The starting design is a nanobody that sits against a largely helical face of an anti-sigma factor antagonist from Paracoccaceae. Every structure and outcome here comes from computational prediction and assessment of the interface, not from measurement.

Target sequence: MEFDINASDGATIITVQAARIDAAVAIRFKDLMQEATDGLDGRIILDLTQVDFIDSSGLGAIVASMKQLQPGQKLELASLNTNVDKVFRLTRMDTVFPIHNDIRTAVSSHAG

Starting nanobody: EVQLVESGGGLVQAGGSLRLSCVASGITLKNNILAWYRQPPGNERDWVATIFGEFALYADSVKGRFTVSRDNAKNTLYLQMNSLEPEDTATYYCWDVTNEIWGQGTLVTVSS

In silico complex, binder last:
Amino acid sequence: MEFDINASDGATIITVQAARIDAAVAIRFKDLMQEATDGLDGRIILDLTQVDFIDSSGLGAIVASMKQLQPGQKLELASLNTNVDKVFRLTRMDTVFPIHNDIRTAVSSHAG
Amino acid sequence: EVQLVESGGGLVQAGGSLRLSCVASGITLKNNILAWYRQPPGNERDWVATIFGEFALYADSVKGRFTVSRDNAKNTLYLQMNSLEPEDTATYYCWDVTNEIWGQGTLVTVSS
Repeated sequence: MEFDINASDGATIITVQAARIDAAVAIRFKDLMQEATDGLDGRIILDLTQVDFIDSSGLGAIVASMKQLQPGQKLELASLNTNVDKVFRLTRMDTVFPIHNDIRTAVSSHAG
Repeated sequence: EVQLVESGGGLVQAGGSLRLSCVASGITLKNNILAWYRQPPGNERDWVATIFGEFALYADSVKGRFTVSRDNAKNTLYLQMNSLEPEDTATYYCWDVTNEIWGQGTLVTVSS
């Protein structure tokens, strides 16, 4: 599992380069998130375009990564496919994270 | 055969407590995203709680009164319900979000 990191209009976009965020990669995911967000300020958008599956440990890793953020950092999600979006919507994780349809929409909502 | 079976429902006076159990067979709950829903008489199913990894989320109406937990050795999901109110009267369902499997439900009736 690796991250691709790009800046766009005052936001940092972290692309998860893996099909699964699960128990097998949960520790790696948290470590990569800590490294990628260290020293950043403002909006951090997690691009889940490539992710097809998230289990309990993977979801916990995303929440843990949010909770370790500093004041002034904000974690948002984007580009959830149908399967992952269903998990987030039906578990009410949509009350925890701002979730955007795609990166373009996420970046354009900078004021909010 | 894969199934979830709830138990522990019944009649209880307001202010009382109940502990619901949801036992899984044919699947392992360990890495699954799990939820409790409830269906009040004449209404649609409402979300109650979600558990995943080391985290739990609760609906505002039950926060501080209900606790969701999991015993992986017994393959069982629990809902501890304290300070019950008549508005908690419903059929309670466990739901394995990961596998999209519902239990049959257990009726909780809270009398004033």

Numbering runs sequentially along each chain. The binder's I33 in CDR1, with F52 and F55 in CDR2, covers the target stretch from D55 to K67, while binder N31 and G53 hydrogen-bond to target S56. Binder Y37, W47, T50 and CDR3 meet a second stretch, K86 to R92, where binder E100 forms a salt bridge with target K86.

## Step 1: A56S + V97L

Predicted binding after A56S + V97L is on par with the running best, so neither swap is kept. Binder position 56 makes no steady contact either way. The longer L97 stays on target V87 and trades T91 for L90, while binder I33 loses target L59, apparently a reshuffle with no net gain.

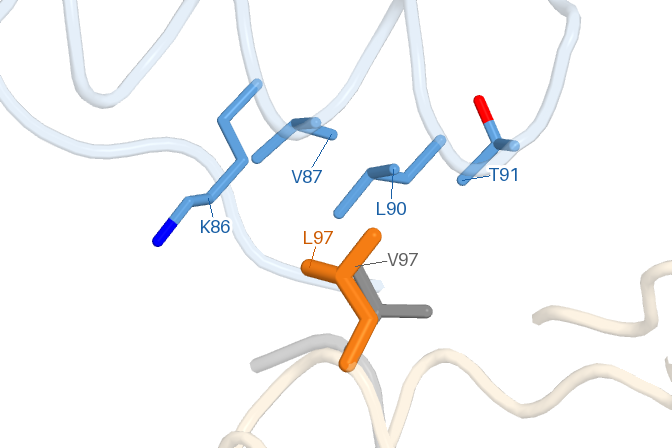
V97L beside target K86, V87, L90 and T91, with the old side chain gray, the new one orange and target residues blue. Here and below, any dashes link polar atoms that lie close in one sampled model; the text follows the consensus of the predictions, so the two can differ.

## Step 2: I33R + W95I

In this binder, I33R + W95I reduces predicted binding. Before the swaps, I33 rests against target D55, S56, L59 and T91, and W95 against L90; afterward, the binder cannot be placed reliably. A charge in that partly nonpolar spot may be costly, but the two effects cannot be separated.

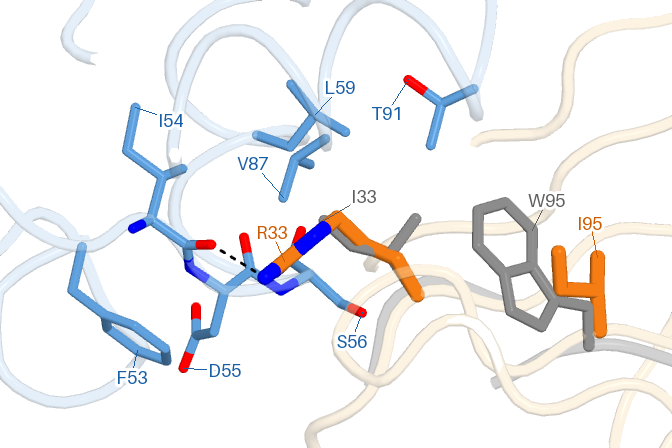
I33R + W95I near target D55, S56, L59, V87 and T91.

## Step 3: T50M

Computed affinity following T50M turns out lower. The threonine lies against target T91 and hydrogen-bonds to its backbone. Methionine may be a poor match for the polar backbone there, though the variant yields no dependable pose to check.

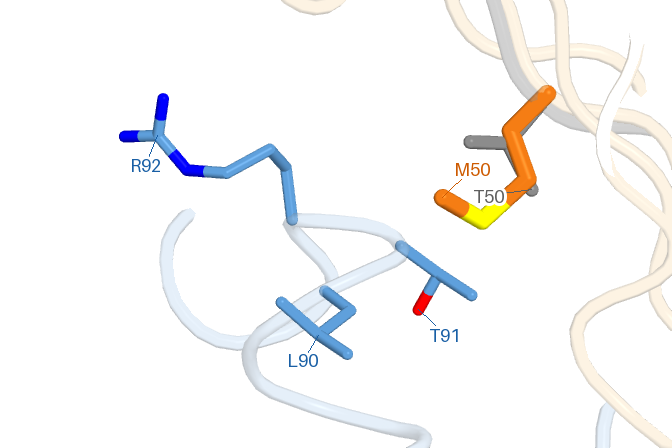
T50M laid onto the earlier design's pose, beside target L90, T91 and R92.

## Step 4: N31K + F55Y

As modelled, N31K + F55Y leaves the binder about as sticky as before. K31 still hydrogen-bonds to target S56 through its backbone. Y55 loses target A64 but keeps G60, V63 and K67, suggesting that either aromatic ring can cover this helix. Neither swap is kept.

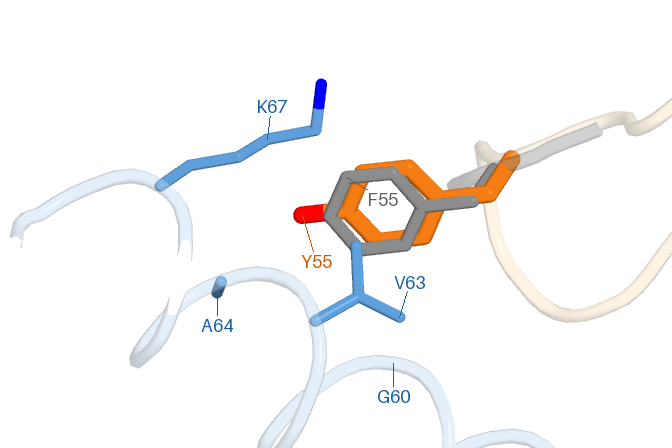
F55Y with target G60, V63, A64 and K67.

## Step 5: T98V

Binding after T98V is predicted to roughly match the running best. Replacing threonine's hydroxyl with a methyl ends steady contact with target F53, so that contact seems to contribute little. The starting design stays.

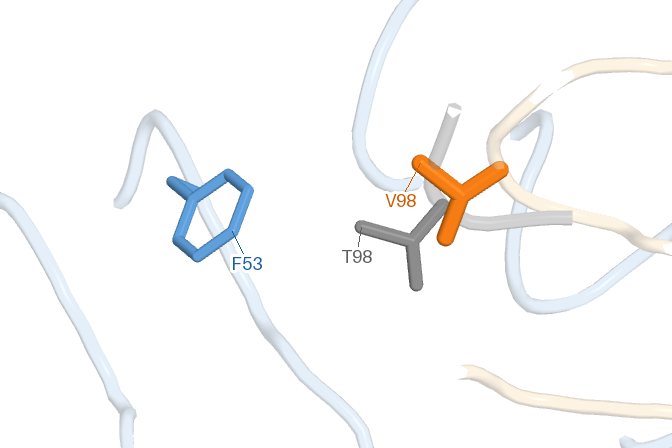
T98V next to target F53.

## Step 6: I33F + F52Y

I33F + F52Y does little to alter predicted binding. F33 leaves target D55 and S56 and picks up V63 and M93, previously covered by binder F52, while Y52 retains only target G60. Binder F55 shifts toward target M66, M93 and V96, and binder G53 loses its hydrogen bond. Gains and losses appear to cancel, and the pair is dropped.

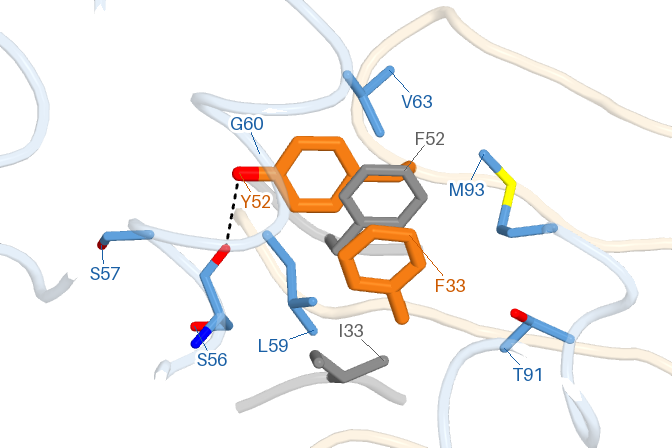
I33F + F52Y among target S56, L59, G60, V63, T91 and M93.

## Step 7: N31Q + T50E

Predicted affinity following N31Q + T50E turns out far higher, making this the new running best. Q31 preserves the backbone bond to target S56. E50 still leans on target T91, without threonine's hydrogen bond.

Elsewhere, binder V97 gains target L90, binder Y37 loses its bond to that residue's backbone, and binder L57 leaves target M93 and V96. These contacts do not explain so large a gain, and neither swap can take the credit alone.

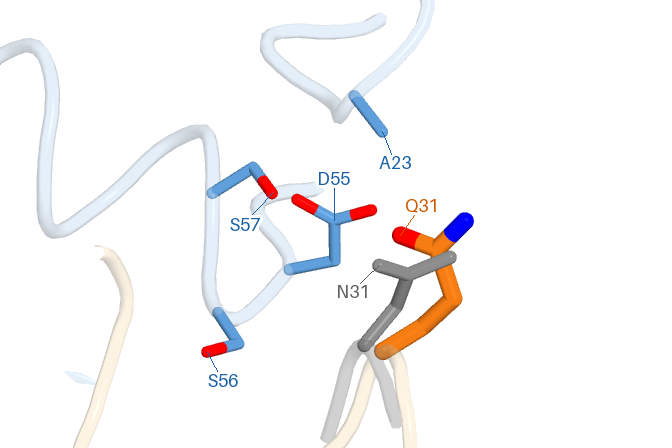
N31Q with target A23, D55, S56 and S57.

## Step 8: F52H + G53F

F52H + G53F is predicted to render the binder far less sticky, and no trustworthy pose emerges. F52 ordinarily spans target S56, L59, G60, V63 and M93, while G53's backbone bonds to target S56. Histidine is smaller and more polar than phenylalanine, and a ring in place of glycine could crowd the backbone, so either swap might be responsible.

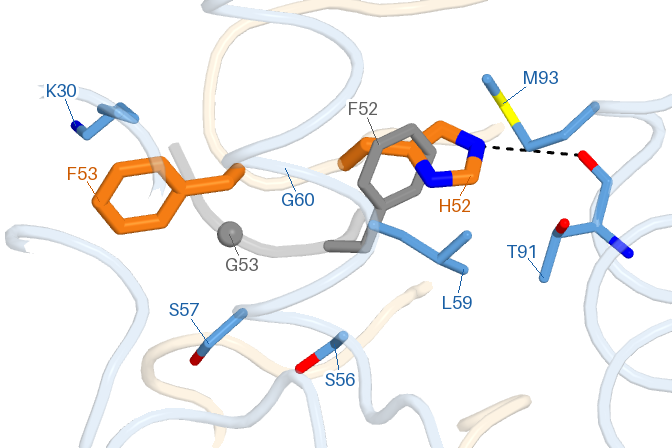
F52H + G53F near target S56, S57, L59, G60 and M93.

## Step 9: Q31R + F55V

Modelled binding after Q31R + F55V is worse than that of the running best. R31 keeps the backbone bond to target S56, but V55 reaches only target G60 and V63, giving up A64 and K67. Binder I33 also loses target D55, while binder L57 regains target M93. Reduced coverage of the helix is a plausible cause.

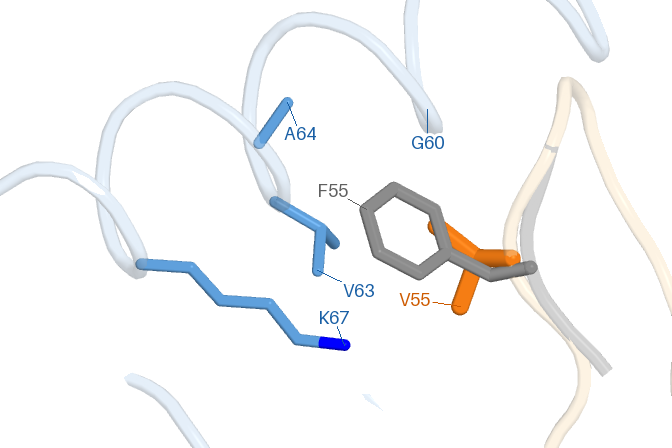
F55V beside target G60, V63, A64 and K67.

## Step 10: W95V

In this binder, W95V boosts predicted binding and joins the running best. Tryptophan touches target L90, whereas valine makes no steady contact. However, binder Y37 recovers its bond to the target's L90 backbone, and binder V97 gains packing against target V87 and T91. Removing bulk may let these neighbors settle in, even though binder I33 loses target T91 and binder F52 loses target M93.

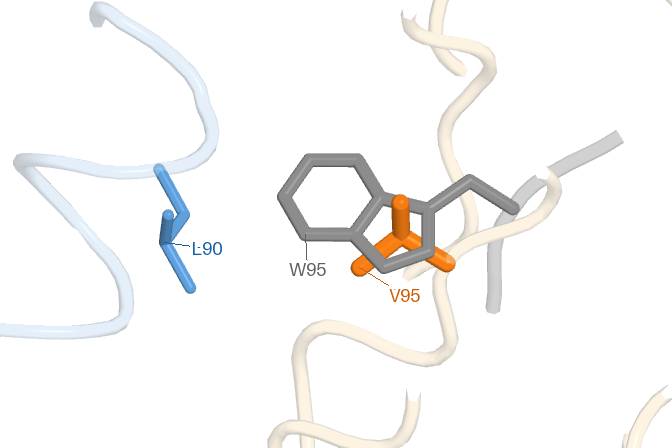
W95V next to target L90.

## Step 11: Q31H + I33F

Computed affinity following Q31H + I33F comes out far lower. H31 retains the backbone bond, and F33 adds target V87 and T91 to isoleucine's contacts. Binder N32, F52 and T98 gain contacts too. Yet binder V97 loses those same target residues, V87 and T91, and binder Y37 loses its hydrogen bond. The larger ring may be displacing more useful interactions.

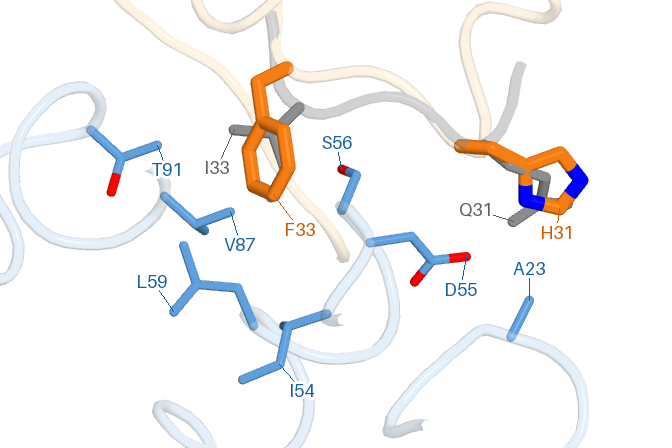
Q31H + I33F among target D55, S56, L59, V87 and T91.

## Step 12: F55I + E100D

As modelled, F55I + E100D makes the binder far less sticky toward the target. I55 holds only target V63, losing G60, A64 and K67. D100 keeps the salt bridge to target K86 but no longer touches L90. The missing ring looks the likelier cause, though this pair does not isolate it.

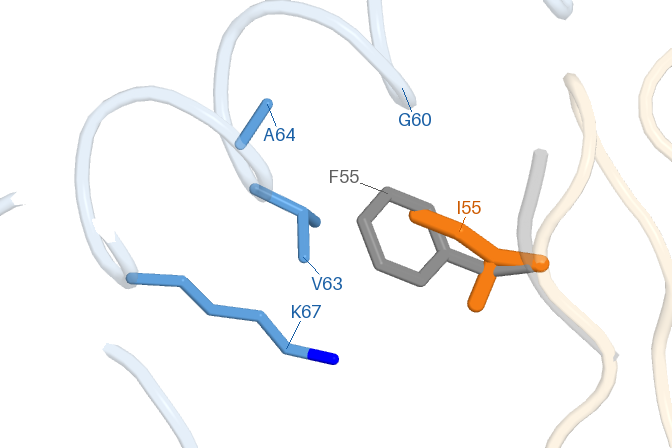
F55I with target G60, V63, A64 and K67.

## Step 13: F55R

Predicted binding after F55R is far worse than that of the running best, with no reliable placement on the target. Phenylalanine lies across target G60, V63, A64 and K67. Arginine probably suits this mostly nonpolar patch poorly, and its positive charge could repel the lysine.

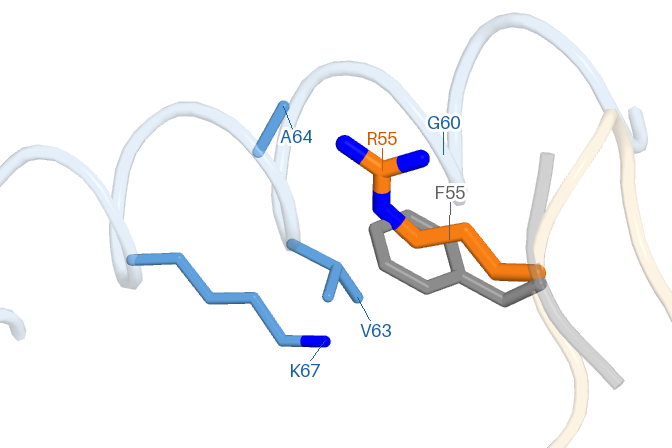
F55R near target G60, V63, A64 and K67.

## Step 14: N32V

N32V reduces modelled binding. Either residue only grazes target S56, but the neighboring binder Q31 loses its backbone bond to that serine. The branched valine may change the shape of CDR1, which would let a residue with little contact of its own affect the interface.

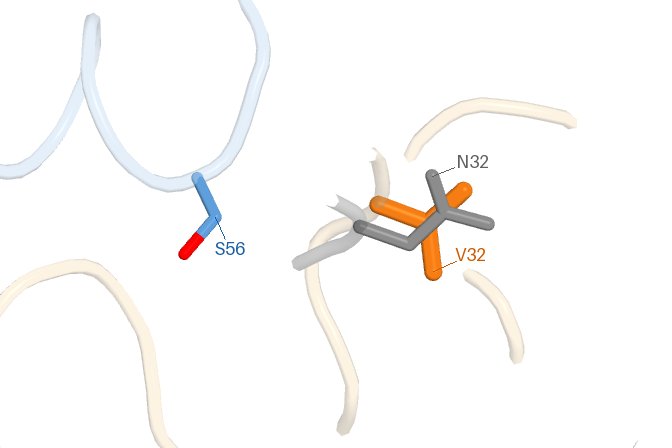
N32V beside target S56.

## Step 15: N32S + E100D

Predicted affinity following N32S + E100D turns out higher, and both swaps carry forward. S32 still just brushes target S56, and D100 keeps the salt bridge to target K86 while losing L90, so the contacts offer no clear explanation. Because E100D is tolerated here, F55I becomes a stronger suspect in step 12.

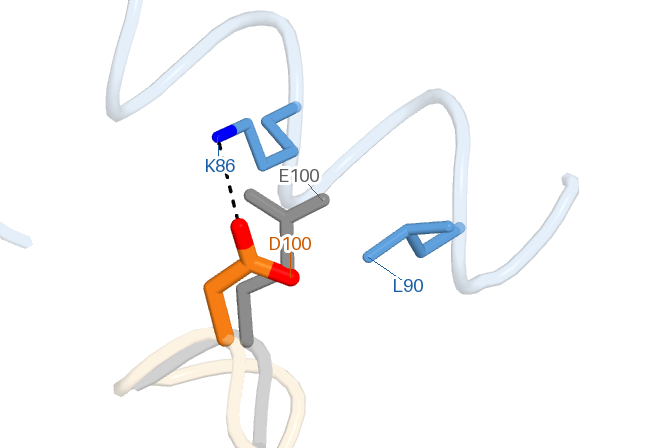
E100D with target K86 and L90.

## Step 16: S32H + V97F

S32H + V97F is expected to leave the binder far less sticky, and its pose becomes uncertain. In the running best, S32 skims target S56 and V97 fits against target V87, L90 and T91. Phenylalanine may be too large for that space, although the histidine could also contribute.

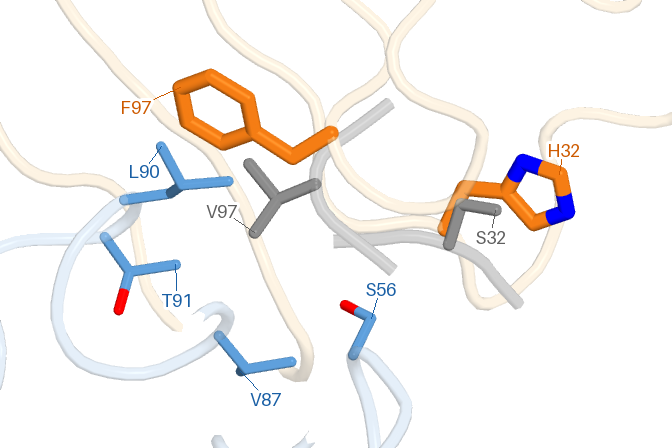
S32H + V97F near target S56, V87, L90 and T91.

## Step 17: S32H + G53N

Computed binding after S32H + G53N is worse than that of the running best. H32, like serine, hardly meets target S56. N53 adds packing against target S57 and G60 and still hydrogen-bonds to S56, but loses glycine's backbone-to-backbone bond. That close approach may be worth more than the added packing, though neither swap is tested alone.

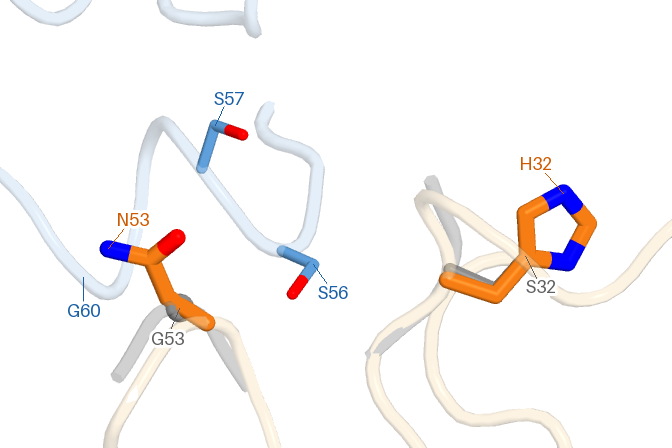
S32H + G53N beside target S56, S57 and G60.

## The resulting design

The best design overall comes from step 15 and carries N31Q + N32S + T50E + W95V + E100D. It is predicted to bind far better than the start, with a confidently modelled interface.

Final sequence: EVQLVESGGGLVQAGGSLRLSCVASGITLKQSILAWYRQPPGNERDWVAEIFGEFALYADSVKGRFTVSRDNAKNTLYLQMNSLEPEDTATYYCVDVTNDIWGQGTLVTVSS

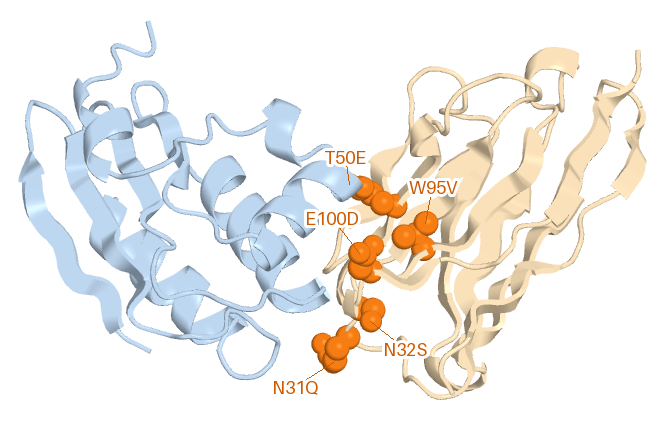
The whole final complex, with the target pale blue, the binder pale orange and side chains that differ from the start as orange spheres.

## What this target wants

Along the target's D55 to K67 stretch, the predictions favor nonpolar cover from binder I33, F52 and F55. Position 55 appears to need an aromatic ring: a tyrosine variant holds level, while those with valine, isoleucine or arginine fall behind. Target S56 takes backbone hydrogen bonds from binder positions 31 and 53, with a small, polar residue favored at 32 and glycine at 53.

Along the target's K86 to R92 stretch, they favor a modest aliphatic side chain at binder 97, valine over tryptophan at 95, and an acid at 100 to pair with target K86. Binder Y37 bonds to the backbone of target L90, binder W47 covers target R92, and binder E50, favored together with Q31, rests on target T91.

The predictions argue against valine at binder 32, methionine at 50 and arginine at 55. On the weaker evidence of paired swaps, they also discourage histidine at 32 or 52, arginine at 33, and bulky rings at 53 or 97. Phenylalanine at 33 is neutral in one pairing and far worse in another, so the compact isoleucine remains the safer choice.